A nanobody against a RelE/ParE family toxin

A phenylalanine on a helix near the start of the chain was the landmark of this site, a patch of aromatic and aliphatic side chains mixed with charged and polar ones. The target was a RelE/ParE family toxin from a type II toxin-antitoxin system of Prevotellaceae. All structures and outcomes were computed, not measured, with each effect judged by comparing predicted interfaces.

Target sequence: MELRWLPFASEQLRADMQYVVDNFGEITAKKSLRRILDKVNELRKNPDIGIWDKKFSSDGIKVRHLNIGPNMVFYLIDRYEVVVIAVMHCKQSSYVINRAIRYALKNFFES

Starting nanobody: QVQLVESGGGLVQPGRSLRLSCAASGYNKPLYYMAWYRQAPGKQRELVASITLGGSTEYADSVKGRFTISRDNGKNTVYLQMNSLKPEDTAVYYCNVNYTRYWGQGTQVTVSS

Numbering runs sequentially along each chain and follows no antibody scheme. At the start, the binder's CDR3 laid Y99 against target F8, M88, R99, A100 and Y103, while its R101 reached target Y19, H89 and Q92. CDR1 contributed Y32 and Y33, and binder E58 formed a salt bridge with target R99. Each design was made from the incumbent, the best design so far, and compared with it.

T100Q versus the starting nanobody gave the predicted advantage to the incumbent. Binder T100 had rested on target A15 and made a backbone hydrogen bond to target Q92. The variant could not be placed reliably, so it is only an inference that the longer glutamine fitted this part of CDR3 poorly. Threonine stayed.

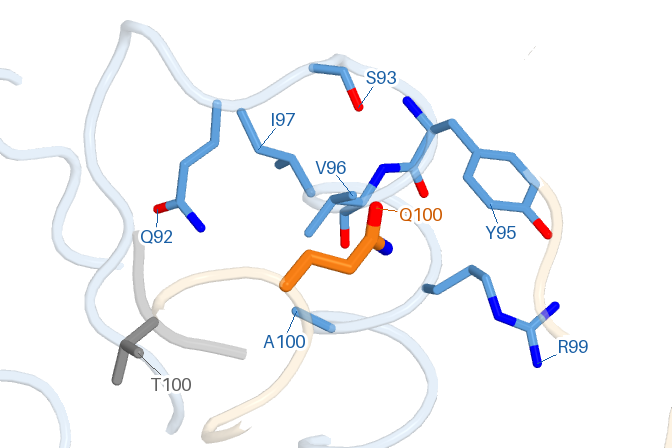
T100Q laid onto the earlier pose near target Q92, Y95 and V96, with the old side chain gray, the new one orange and target residues blue. Only one of the repeated predictions is pictured each time, with dashes for its possible hydrogen bonds; a bond that most other predictions lack is treated as absent in the text.

After Y99D, the binder showed a large loss in predicted affinity, and no dependable pose emerged. The tyrosine had covered a largely hydrophobic surface that included target F8, M88 and A100. A short, charged aspartate would probably cover little of it and be costly to strip of water. The mutation was dropped.

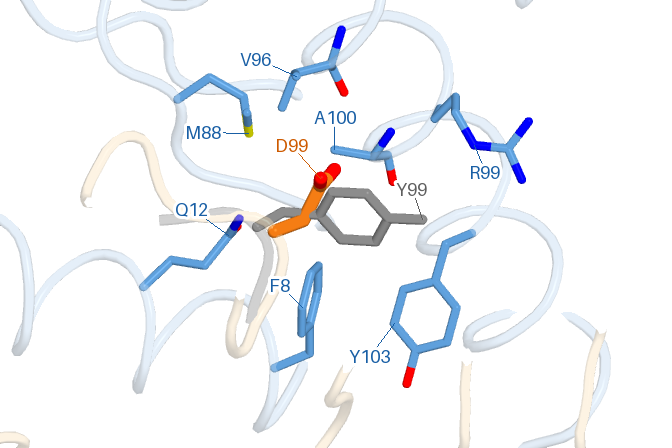
Y99D laid onto the earlier pose among target F8, M88, R99, A100 and Y103.

When Y32L/Y33D/Y99W was put into the binder, predicted affinity fell steeply. Binder Y32 had touched target P7, F8 and E11, Y33 had leaned on target Y103, and Y99 had occupied the hydrophobic patch. The variant's placement was uncertain, and the loss could not be assigned to any single mutation. None was kept.

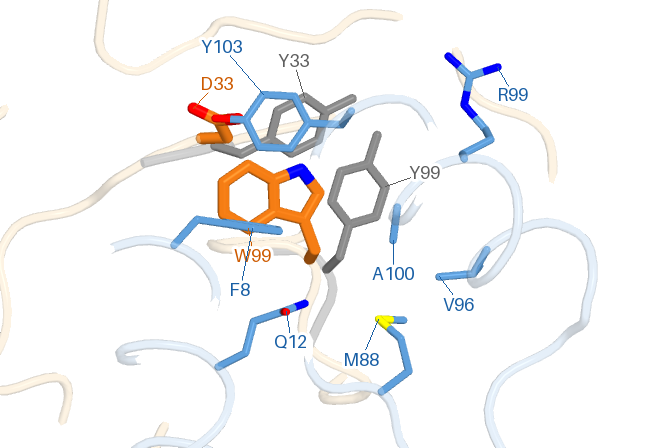
Y99W and Y33D laid onto the earlier pose beside target F8, M88, R99 and Y103.

Incorporating Y33I was predicted to boost affinity greatly. Where the tyrosine had met only target Y103, isoleucine reached F8 as well, which suggested that a compact hydrophobic group fitted better against these rings. Binder Y32 and T52 also came against target Y103, and binder E58 against target R99. In exchange, binder Q1 left target D22, binder Y99 left target F8, and binder L47 lost its backbone hydrogen bond to target Y95. This design became the incumbent.

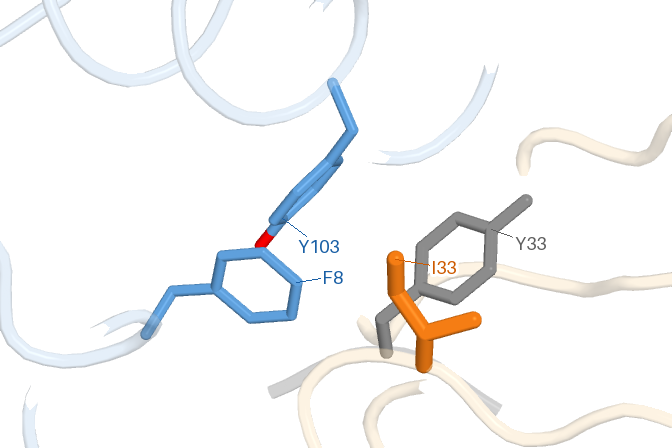
Y33I with target F8 and Y103.

Y32I versus the new incumbent left a large predicted advantage with the incumbent. Both side chains lay against target P7, F8 and Y103, so the contacts did not explain the loss. Isoleucine branches next to the backbone and may have sat awkwardly at this point in CDR1. Y32 was retained.

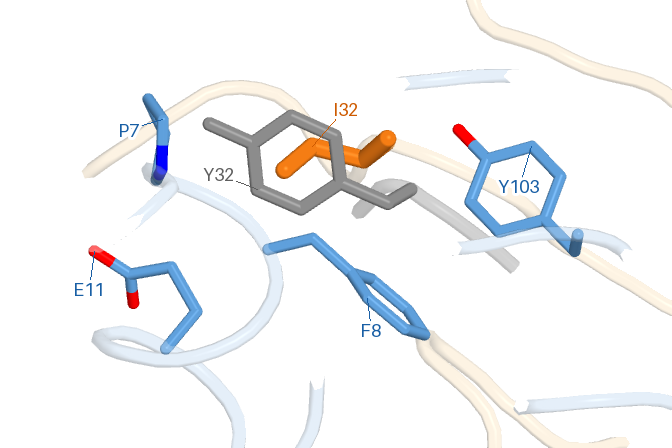
Y32I with target P7, F8, E11 and Y103.

After Y99D, now made alongside I33, the binder showed a large loss in computed affinity. Aspartate preserved contact with target M88 and V96 and the backbone hydrogen bond to Q92. It lost target A100 but formed a salt bridge with target R99. The ion pair apparently could not repay the removal of a ring from nonpolar surroundings, and the incumbent stood.

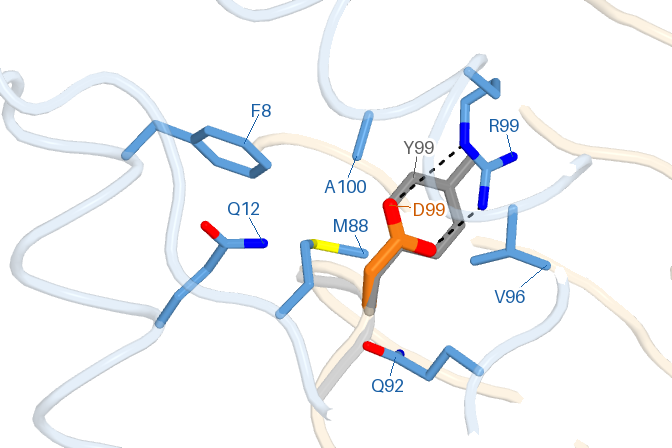
Y99D with target M88, Q92, V96, R99 and A100.

When T52L was put into CDR2, modelled affinity fell sharply. Leucine touched target Y103 just as threonine had, and the contacts offered no clear cause. Its extra bulk or the missing hydroxyl may have mattered. Threonine was kept.

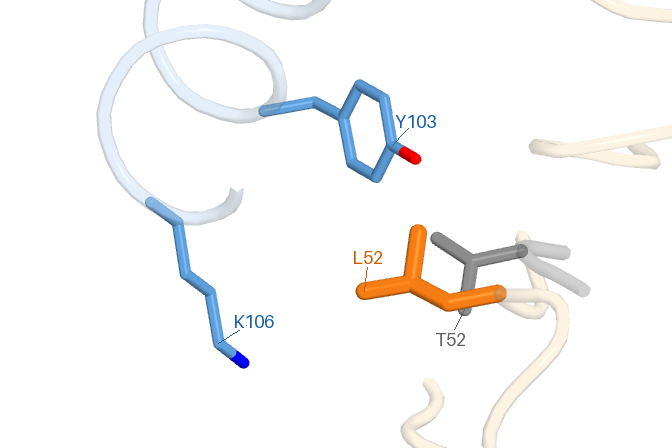
T52L with target Y103 and K106.

Incorporating Y32F/Y99F/R101L raised predicted affinity. Binder F32 kept the tyrosine's contacts with target P7, F8 and Y103. Binder F99 held on to target M88, A100 and the backbone bond to Q92, gave up V96, and added F8, R99 and Y103. Binder L101 forfeited the arginine's salt bridge to target D16 and hydrogen bond to H89, but still lay against target Y19 and H89 and now met Q92.

Nearby, binder T100 gained a backbone hydrogen bond to target Q92, and binder Y102 bonded to the backbone of target Y19, while some packing was lost, including that of binder I33 on target F8. Shedding polar groups may have suited this hydrophobic surface, although no mutation could be credited separately. All three passed into the new incumbent.

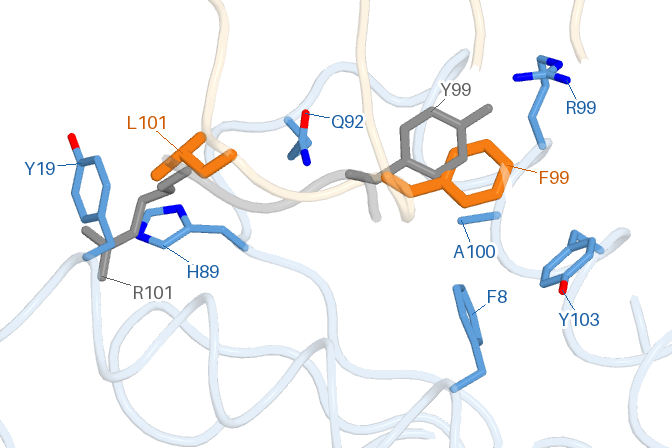
Y99F and R101L with target F8, Y19, H89, Q92, R99 and Y103.

S50D versus that incumbent came out heavily in the incumbent's favor in predicted binding. Binder S50 had only grazed target R99, whereas aspartate formed a salt bridge with it. Binder E58 was already paired with that arginine, so another carboxylate may have brought repulsion and a desolvation cost greater than its benefit. Serine stayed.

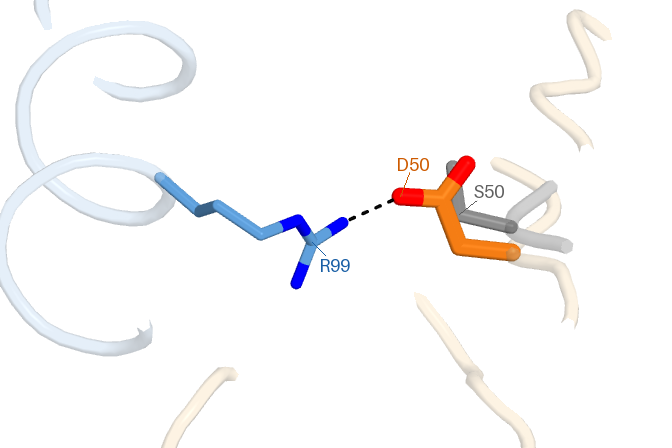
S50D with target R99.

After L101Y, the binder showed a gain in predicted affinity. Tyrosine kept target H89 and Q92 and exchanged Y19 for K91, plausibly because a broad ring could lie along this target loop. Binder V2 gained a backbone hydrogen bond to target D22, and binder Y27 and F32 met target A15 and E11, respectively. Binder T100 left target A15, and binder Y102 lost its bonds to the backbone of target Q18 and Y19. The benefit may therefore have come partly from a wider resettling. Y101 was carried forward.

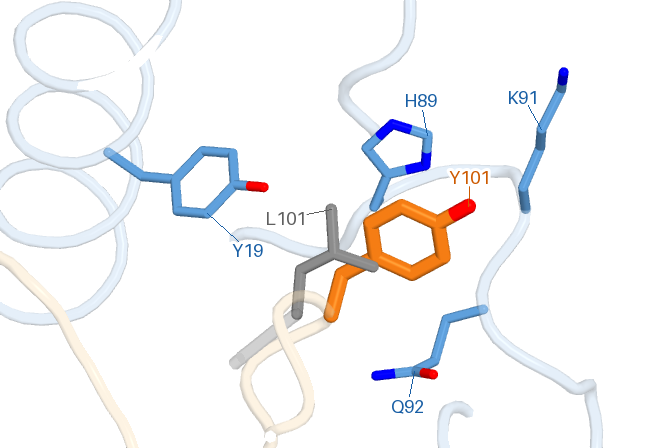
L101Y with target Y19, H89, K91 and Q92.

When F32L was put into the binder, predicted affinity held about level. Phenylalanine had spanned target P7, F8, E11 and Y103, while leucine touched only F8. Backbone hydrogen bonds from CDR1 to target E11 and R14 disappeared and binder F99 left target M88, but binder W103 gained contact with target V96. A ring thus seemed dispensable at position 32, though with no gain the incumbent kept F32.

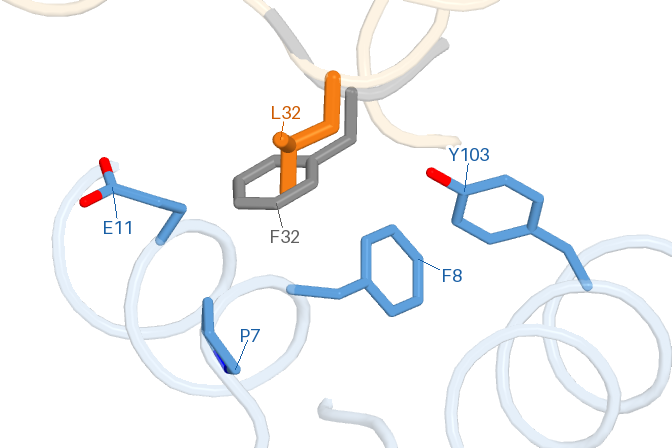
F32L with target P7, F8, E11 and Y103.

Incorporating Y101N was predicted to reduce affinity severely. The tyrosine had lain along target H89, K91 and Q92, and the variant yielded no trustworthy pose for comparison. Asparagine was probably too short and polar to replace that packing surface. It was discarded.

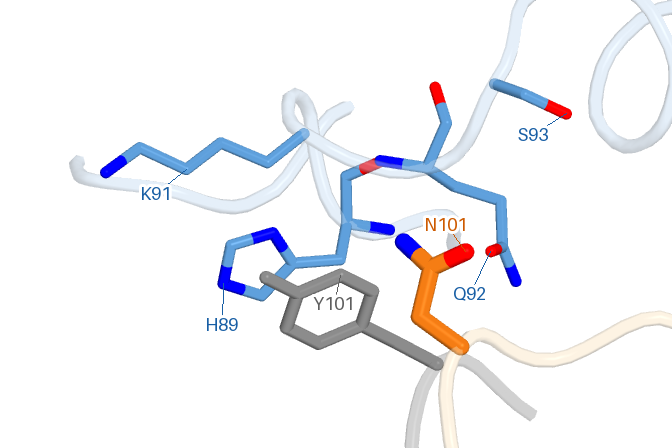
Y101N laid onto the earlier pose near target H89, K91, Q92 and S93.

Y101I versus the incumbent was roughly a tie in predicted binding. Isoleucine kept target H89 and Q92 and traded K91 for Y19. Binder Y102 recovered its bonds to the target backbone, while binder V2 lost its bond to target D22 and binder F32 left target Y103. The site seemed to accept either arrangement. Leucine had touched the same residues as isoleucine yet ranked below tyrosine, a difference the contacts left unexplained. Y101 remained.

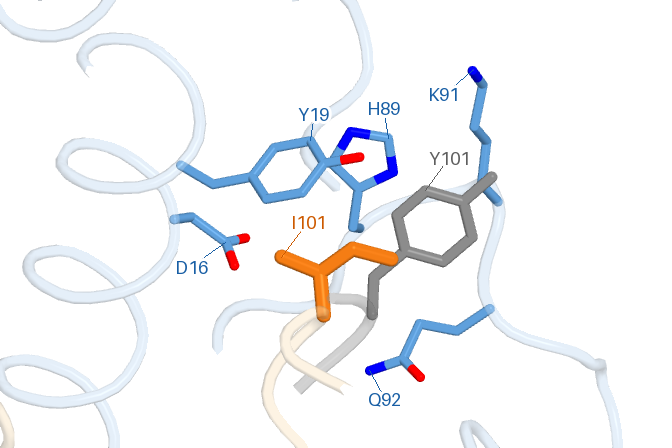
Y101I with target D16, Y19, H89, K91 and Q92.

After F99I, the binder showed a loss in modelled affinity. Phenylalanine had reached target F8, M88, V96, R99, A100 and Y103. Isoleucine retained only F8 and A100, and its backbone hydrogen bond went to target Q12 instead of Q92. New contacts from binder T100 to target Q12 and from binder Y101 to target D16 did not make up the difference. Hydrophobicity without the breadth of a ring appeared insufficient, and F99 stayed.

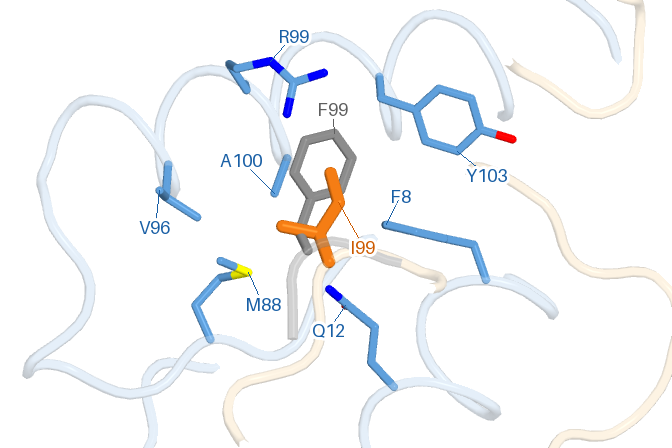
F99I with target F8, Q12, M88, V96, A100 and Y103.

When G26N was put into CDR1, computed affinity was about unchanged. Both residues made a backbone hydrogen bond to target R14, an interaction that needs no side chain, and the added amide found no partner on the target. The incumbent kept glycine.

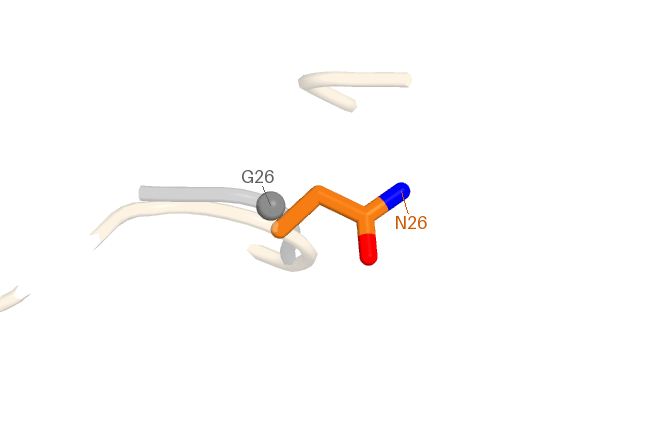
G26N, with no target residue close enough to be drawn.

Incorporating Y27N did not appreciably alter predicted affinity. Tyrosine had rested on target A15, whereas asparagine merely brushed target R14. Binder K29 gained contact with target E11 and R14, perhaps offsetting the loss of binder V2's contacts with target Q18 and D22 and of binder G26's bond to R14. The mutation was not adopted.

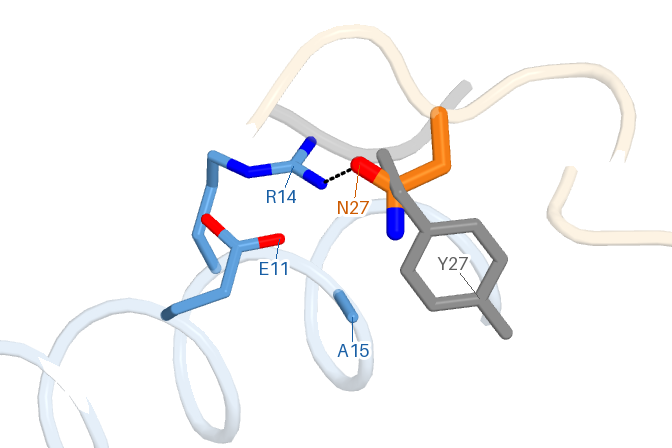
Y27N with target E11, R14 and A15.

The best design overall was the one produced by L101Y, carrying Y32F/Y33I/Y99F/R101Y relative to the start. Its predicted binding was far better than that of the starting nanobody, and its interface was modelled with confidence.

Final nanobody: QVQLVESGGGLVQPGRSLRLSCAASGYNKPLFIMAWYRQAPGKQRELVASITLGGSTEYADSVKGRFTISRDNGKNTVYLQMNSLKPEDTAVYYCNVNFTYYWGQGTQVTVSS

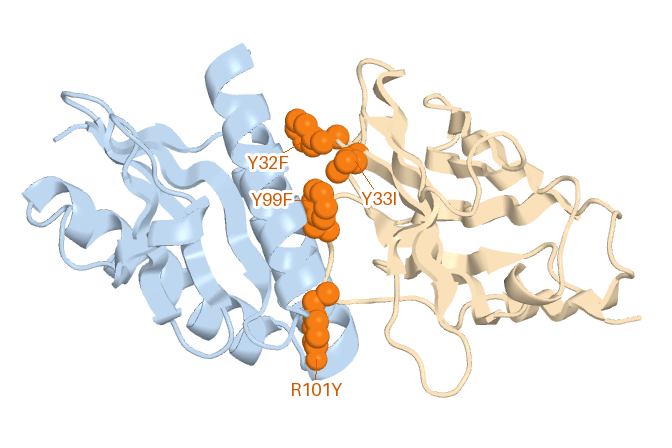
The final complex, with the target pale blue, the binder pale orange and the side chains that differ from the start shown as orange spheres.

The predictions favored a binder that covered the surface around target F8, M88, A100 and Y103 with well-shaped hydrophobic side chains. Binder position 99 carried much of that interface and did best with an aromatic ring, phenylalanine in the final design. Position 33 strongly favored isoleucine over tyrosine, and position 32 accepted phenylalanine or leucine. Position 101, facing target H89 and Q92, favored a substantial packing group such as tyrosine or isoleucine. Backbone hydrogen bonds from CDR3 to target Q12 and Q92, and the salt bridge from binder E58 to target R99, accompanied this core, while binder positions 26 and 27 each tolerated asparagine.

The predictions disfavored aspartate or isoleucine at binder position 99, asparagine at 101, isoleucine at 32, and the larger replacements T52L and T100Q. They also disfavored adding acidic residues near target R99: aspartate at binder position 50 or 99 could form a salt bridge there and still leave predicted affinity far lower.